Q: A glutamate on a strand of bacterial acylphosphatase has side chains from both chains of an antibody Fv gathered around it. Here are the two partners, numbered sequentially along each chain.

Acylphosphatase target: MIARHLIVRGRVQGVGYRYWTEDRARAAGLTGWVRNRPDGTVEIVAEGEETAIAAFIDACRDGPSGARVEAVEATDLPPVGTTGFERRTTG

Starting Fv: VH: QVQLVQSGAEVKKPGASVKVSCKASGYTFIDFSMHWVRQAPGQGLEWMGRIIPGKNKTKYAPRLQDRVTMTRDTSTSTVYMELSSLRSEDTAVYYCARYGQYTIAYWGQGTTVTVSS VL: DVVMTQSPLSLPVTLGQPASISCKSSQSLLTSNGTNVLNWFQQRPGQSPRRLIYEGSNLDSGVPDRFSGSGSGTDFTLKISRVEAEDVGVYYCMQDFQIPETFGQGTRLEIK

Predicted complex (target, then binder):
């Protein structure tokens, strides 16, 4: 079990990115959350199996069909035992 | 620190191709897009396209789409730009530029390509 | 394509005096989040471009505060409050609101 913090940059808000992320994360058995940031980025925390996290990060580089992803920065987090995967409000 | 080091100057004849390299260091190569911008002598800047190295996914300026190809080698953290069917108006300095926060922010030193008969 | 139009194209300025450069886009660069996807770059003679301002008005790290950006939508301005010798070069506005990303023609700033 590992955790990652992702910052997704580009044209990534208002294109269904958070709903897409929730679907992908739940299908991969990942827990955590996704939100929009005021600076125009999408912020993700994902916790789960290492191989599933790696595949999920790779999928985030594509995003949904309406997105134009320019960067996905992934950094390590200590796992904290989150449950479920949720979409959070902007903040 | 982010560094982008480009290959050396090239002299080509019309109809040939050129392949310019851009070696990246100081960051996680697959995390950021790499853009290419060129500048003809005494002229302004022209965006050529960009590549997302993590997905090997490209987008090109429509004006150049038929002649430009961008590739990468993740094992060497290097991006390549190839321009085919060269013409004299392709004489320019070619820059790689990495996306930072908000827009392109880190530029290579430039590679002069001269197309002459 | 979004057309970026700069004026003036040539800007001779006396040392210590202000300078102002206009950039107009053929369509709005304002996102639904209220940000302007408009950037300013400086290119000193013989050098690669350097980012000065992002999102219309934010100074990049290491850029002197005599530089400022303003404007919104289609009309943007770069100002230098007191021109110094090191400010000689060409200034470009750029949009990356949509592909292809496009630049203004450039404004050449010279000391007269």
């Amino acid at each position: 079990m590992i955790a990652r913090h992702l910052i997704v940059r580009g044209r990534v808000q208002g294109v269904g990115y958070r709903y897409w992320t929730e679907d992908r994360a739940r299908a991969a058995g990942l827990t955590g959350w996704v939100r929009n940031r005021p600076d125009g980025t999408v912020e993700i925390v994902a916790e789960g199996e290492e191989t599933a996290i790696a595949a999920f990060i790779d999928a985030c580089r594509d995003g949904p069909s309406g997105a134009r992803v320019e960067a996905v920065e992934a950094t390590d987090l200590p796992p904290v035992g989150t449950t479920g995967f949720e979409r959070r409000t902007t903040g | 620190q982010v560094q982008l080091v480009q290959s050396g100057a090239e002299v080509k004849k019309p109809g040939a191709s050129v392949k310019v390299s851009c070696k990246a260091s100081g960051y996680t190569f697959i995390d950021f897009s790499m853009h290419w911008v060129r500048q003809a002598p005494g002229q302004g800047l022209e965006w050529m396209g960009r590549i997302i190295p993590g997905k090997n996914k490209t987008k090109y300026a429509p004006r150049l789409q038929d002649r430009v190809t961008m590739t990468r080698d993740t094992s060497t953290s290097t991006v390549y730009m190839e321009l085919s069917s060269l013409r004299s108006e392709d004489t320019a300095v070619y820059y790689c530029a990495r996306y930072g926060q908000y827009t392109i922010a880190y530029w290579g030193q430039g590679t002069t390509v001269t197309v002459s008969s | 394509d979004v057309v970026m139009t700069q004026s003036p194209l040539s800007l001779p300025v006396t040392l210590g005096q202000p300078a102002s450069i206009s950039c107009k886009s053929s369509q709005s660069l304002l996102t639904s989040n209220g940000t302007n996807v408009l950037n300013w770059f400086q290119q000193r003679p013989g050098q690669s471009p350097r980012r000065l301002i992002y999102e219309g008005s934010n100074l990049d790290s290491g850029v002197p505060d005599r530089f400022s950006g303003s404007g919104s939508g289609t009309d943007f301005t770069l100002k230098i409050s007191r021109v110094e010798a090191e400010d000689v070069g060409v200034y470009y506005c750029m949009q990356d609101f949509q592909i292809p990303e496009t630049f203004g023609q450039g404004t050449r700033l010279e000391i007269k």

How do they meet?

A: Every structure and binding outcome here is computed, and none is measured. That glutamate, target E70, hydrogen-bonds with VH S33 and H35, pairs with VH R50, rests against VH Y99 and lies near the like-charged VL E101. Elsewhere, VH lysines meet the target's helical D58 and D62, while VL reaches the target's loop residues Q13 and R68.

Q: The first step is VH I52K + VL T31A. What happens?

A: VH I52 only grazes target V69, and VL T31 has no stable contact. Predicted affinity rises, and both replacements are kept. VH K52 hydrogen-bonds to the backbone of target R61 and V69, and VL F97 gains contacts with target R11 and R68, though the VH R50 salt bridge goes. The lysine's reach to backbone carbonyls may explain the gain, but neither replacement is tested alone.

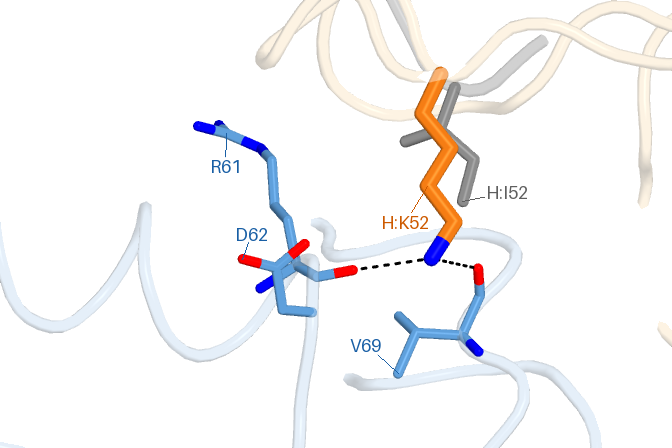
VH I52K beside target R61, D62 and V69, with the old side chain gray, the new one orange and target residues blue. These views use one predicted model apiece and draw its polar contacts as dashes; the discussion ignores those that don't recur across predictions.

Q: What about VH Y99P + VH Q101K + VL F97L?

A: The tyrosine lies against target E70, the glutamine brushes R9 and D39, and the phenylalanine meets R11 and R68. Predicted affinity falls sharply, so the set is dropped. Proline still touches E70 and lysine makes a backbone bond with target G10, but leucine loses R11. Removing the aromatic rings may be costly, though the blame cannot be divided.

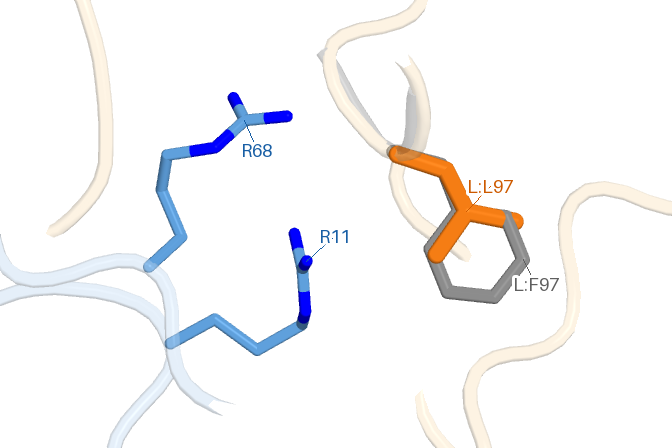
VL F97L near target R11 and R68, with the old binder laid onto the new pose.

Q: And VH Y99D alone?

A: This swaps the ring against target E70 for an acid. It is predicted to weaken binding greatly, and the tyrosine stays. No reliable bound arrangement emerges. Lost packing and repulsion between carboxylates are plausible causes.

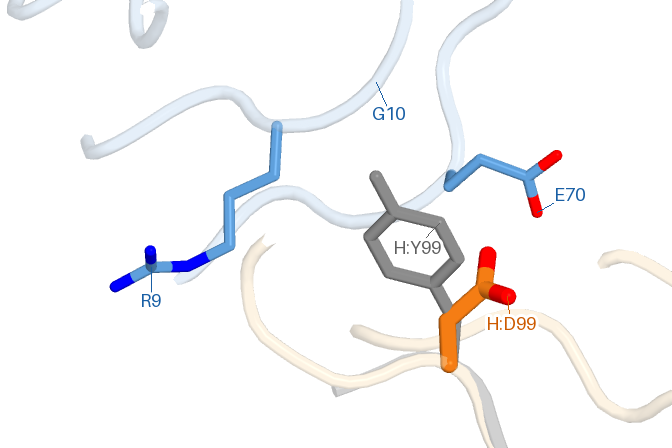
VH Y99D laid onto the earlier design's pose, with target R9, G10 and E70.

Q: What does VL S32T do?

A: The serine lightly touches target Q13 and G14. Predicted affinity is about the same, so serine remains. Threonine finds no lasting contact, and new contacts elsewhere apparently add little.

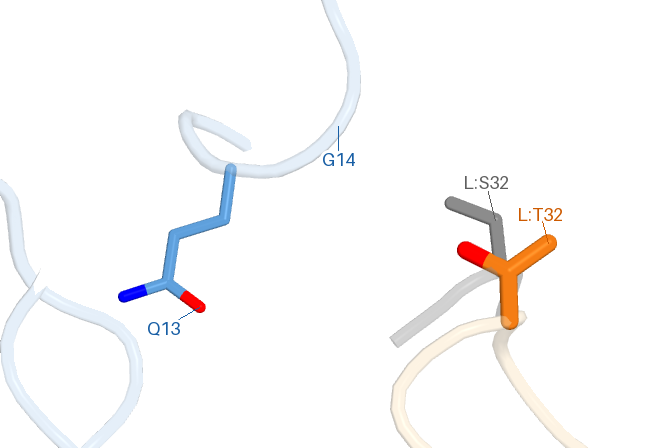
VL S32T beside target Q13 and G14.

Q: How does VH G100R fare?

A: The glycine skims target R9. With arginine, predicted affinity is lower, and the replacement is discarded. The new side chain has no steady partner. The contacts don't explain the loss, though the loop may need glycine's flexibility.

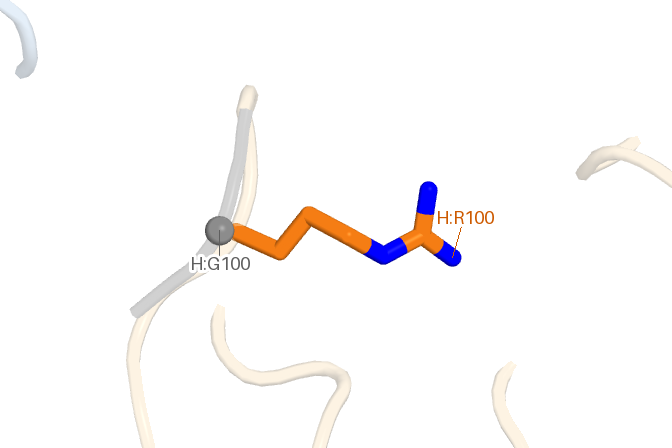
VH G100R, with no target residue close enough to draw.

Q: And VH Y102A?

A: This tyrosine makes only glancing contact with target D39. Predicted affinity is higher, so alanine joins the best design so far. It has no stable contact itself; perhaps the bulky ring hinders the fit of CDR-H3.

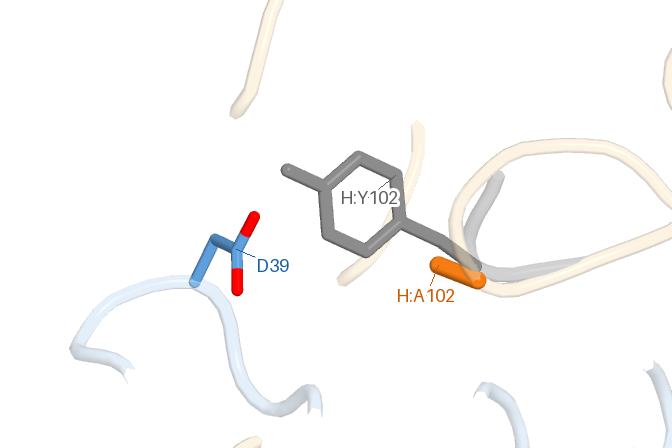
VH Y102A near target D39.

Q: What comes of VL S32A?

A: The serine still just reaches target Q13 and G14. Predicted affinity holds roughly level, and alanine is not adopted. It nestles against G14, but this position seems indifferent among the small side chains tried.

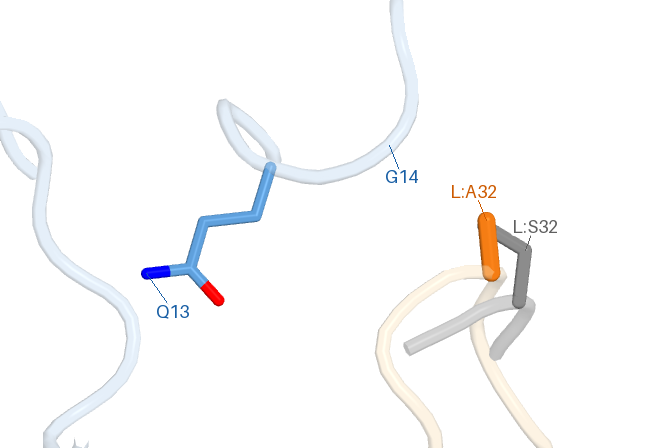
VL S32A beside target Q13 and G14.

Q: What about VH K55R?

A: The lysine forms salt bridges with target D58 and D62. Predicted affinity hardly moves, so lysine stays. Arginine adds contact with target R61 but bridges only to D62, which looks like an even trade.

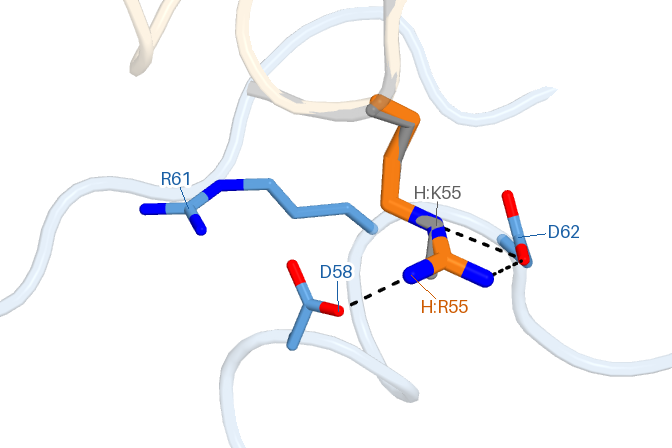
VH K55R with target D58, R61 and D62.

Q: And VH Q101S?

A: The glutamine is at the fringe of target R9 and D39. Predicted affinity is essentially unchanged, and glutamine is retained. Serine still grazes R9, suggesting that neither side chain contributes much here.

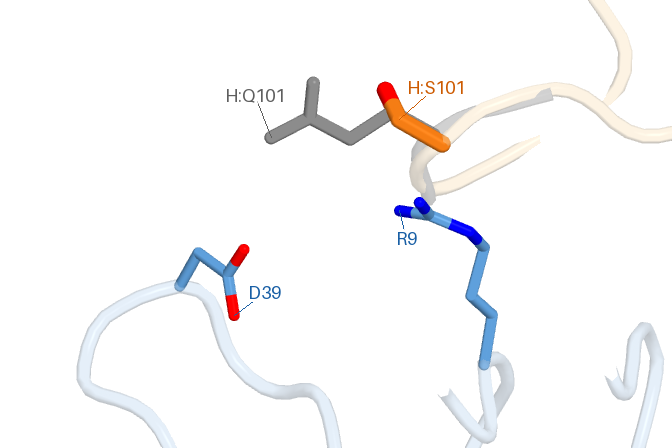
VH Q101S near target R9 and D39.

Q: What follows from VL I99L?

A: At this stage the isoleucine scarcely reaches target R68. The replacement is predicted to strengthen binding and is carried forward. Leucine settles against R68, while VH Y99 gains contact with target G10, VH Q101 with R9 and VL V37 with R11. The benefit may come from this wider adjustment more than from leucine's own contact.

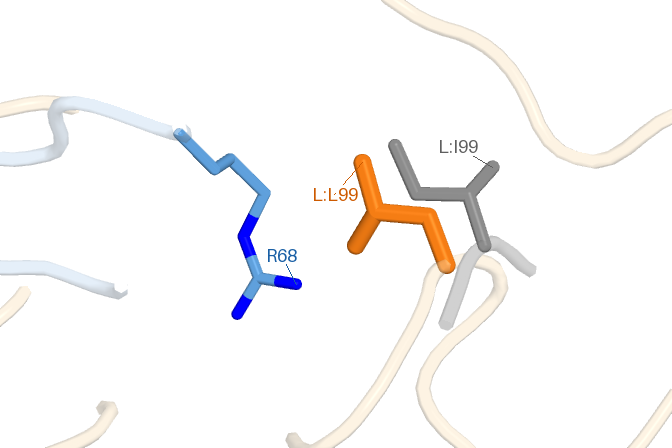
VL I99L beside target R68.

Q: How about VH G100S + VL N33D + VL L99W?

A: The glycine skims target R9, the asparagine hydrogen-bonds to Q13, and the leucine leans on R68. Predicted affinity is far lower, and none is kept. Serine and tryptophan hold no steady contacts, aspartate loses the Q13 bond, and a salt bridge from VL D96 to target R68 disappears. Any of the replacements could contribute.

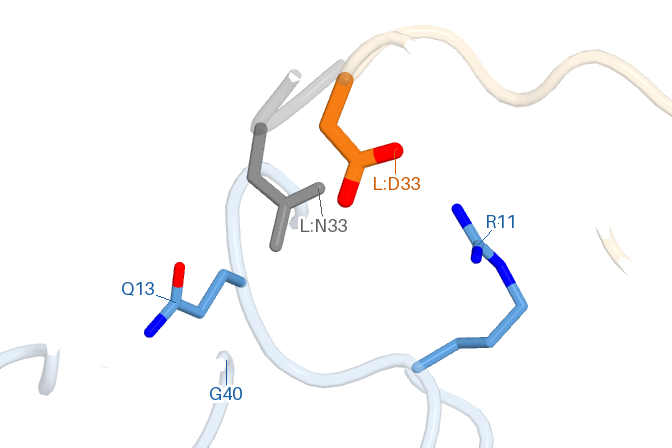
VL N33D with target R11, Q13 and G40.

Q: What happens with VH K52W + VH Y99Q + VH Q101K?

A: The lysine bonds to the backbone of target R61 and V69, the tyrosine lies against R9, G10 and E70, and the glutamine hydrogen-bonds to R9. Together the replacements are predicted to weaken binding severely, so all are dropped. No dependable bound structure appears. Disturbing several anchors at once is a likely cause, but their shares are unknown.

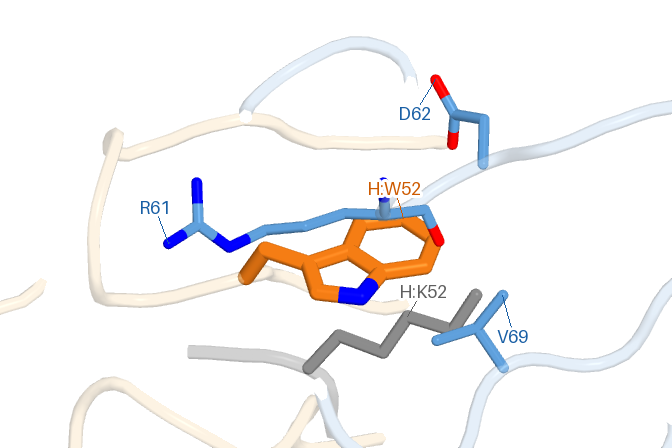
VH K52W with target R61, D62 and V69.

Q: And VL N33D by itself?

A: The asparagine both lies against target Q13 and hydrogen-bonds to it. Predicted affinity falls steeply, so asparagine stays. Aspartate merely brushes target R11, Q13 and G40. Its side chain cannot donate a hydrogen bond as the amide can, a likely reason, and this replacement alone could account for the loss in the earlier step containing it.

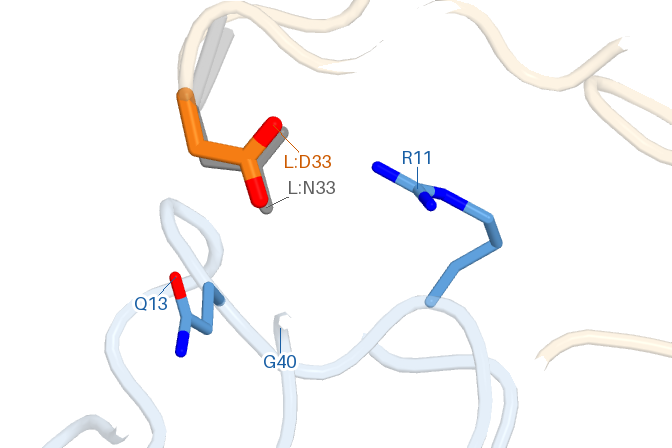
VL N33D near target R11, Q13 and G40.

Q: What about VH S33N + VH G54A + VL E101F?

A: The serine hydrogen-bonds to target E70, the glycine grazes D58, and the glutamate has no lasting partner. Predicted affinity rises, and all three enter the best design so far. VH N33 still bonds to target E70 and adds the V69 backbone, alanine rests on R61, and phenylalanine lies against R68, though VH D31 loses its salt bridge to target R61. Added packing and removal of an acid near E70 may both help, but no replacement is isolated.

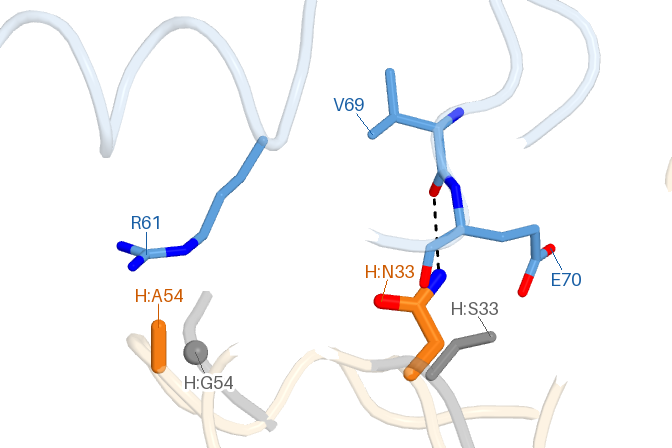
VH S33N + VH G54A with target R61, V69 and E70.

Q: How does VH K52V + VL N33S + VL F97W fare?

A: The lysine holds the backbone of target R61 and V69, the asparagine bonds to Q13, and the phenylalanine meets R11. Predicted affinity is lower, and the set is discarded. Tryptophan preserves the R11 contacts, but valine has no steady partner and serine only skims Q13. The shorter side chains probably cannot supply the lost hydrogen bonds.

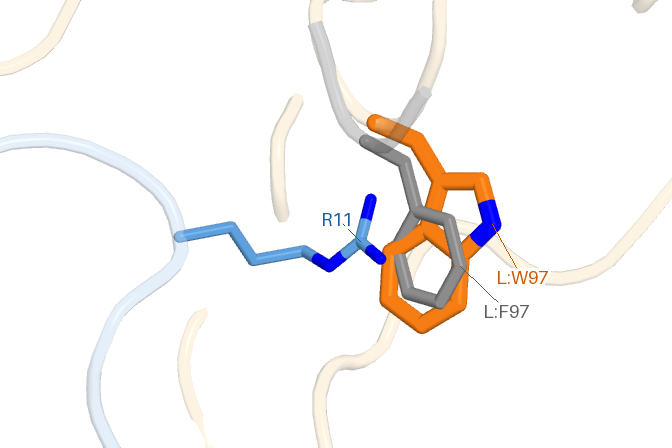
VL F97W beside target R11.

Q: And VL L99D?

A: The leucine rests against target R68. Predicted affinity stays about level, so leucine remains. Aspartate hardly reaches R68 and forms no salt bridge, while VH R50 comes up against that arginine despite their like charges. Leucine's own contact seems dispensable here.

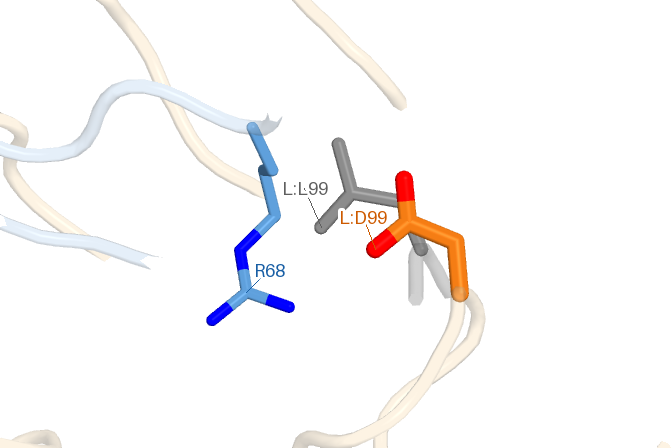
VL L99D beside target R68.

Q: Which design is best overall?

A: It carries VH S33N + I52K + G54A + Y102A and VL T31A + I99L + E101F. Its predicted affinity is far higher than the starting design's, and its interface is modelled with confidence.

Final Fv: VH: QVQLVQSGAEVKKPGASVKVSCKASGYTFIDFNMHWVRQAPGQGLEWMGRIKPAKNKTKYAPRLQDRVTMTRDTSTSTVYMELSSLRSEDTAVYYCARYGQATIAYWGQGTTVTVSS VL: DVVMTQSPLSLPVTLGQPASISCKSSQSLLASNGTNVLNWFQQRPGQSPRRLIYEGSNLDSGVPDRFSGSGSGTDFTLKISRVEAEDVGVYYCMQDFQLPFTFGQGTRLEIK

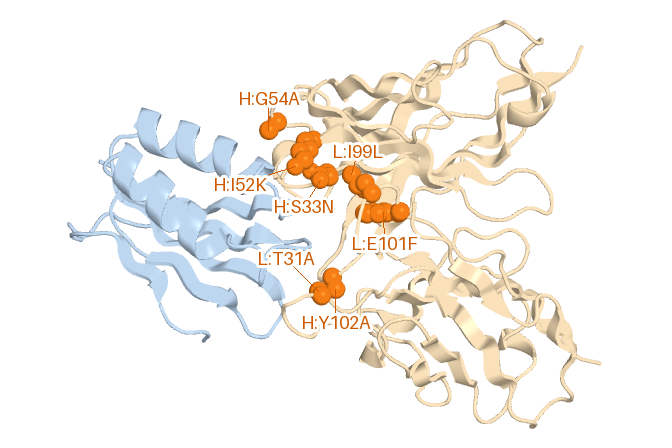
The whole final complex, with the target pale blue, the binder pale orange and side chains that differ from the start as orange spheres.

Q: What does this target want from a binder?

A: The predictions favor hydrogen-bond donors at VH 33 and 35 and a tyrosine at VH 99 around target E70, with VH D31 and F32 following the same strand. Near the target's helix, they favor a long donor at VH 52 to reach the backbone, and positive side chains at VH 55 and 57 for target D58 and D62. VL N33 offers an amide to target Q13, VL F97 sets a ring against target R11, and VL D96, L99 and F101 surround target R68. Glycine at VH 100 and alanine at VH 102 do better than the bulky alternatives tried.

The predictions argue most clearly against an acid at VH 99 or VL 33 and arginine at VH 100, and also disfavor the combinations that give up VH K52.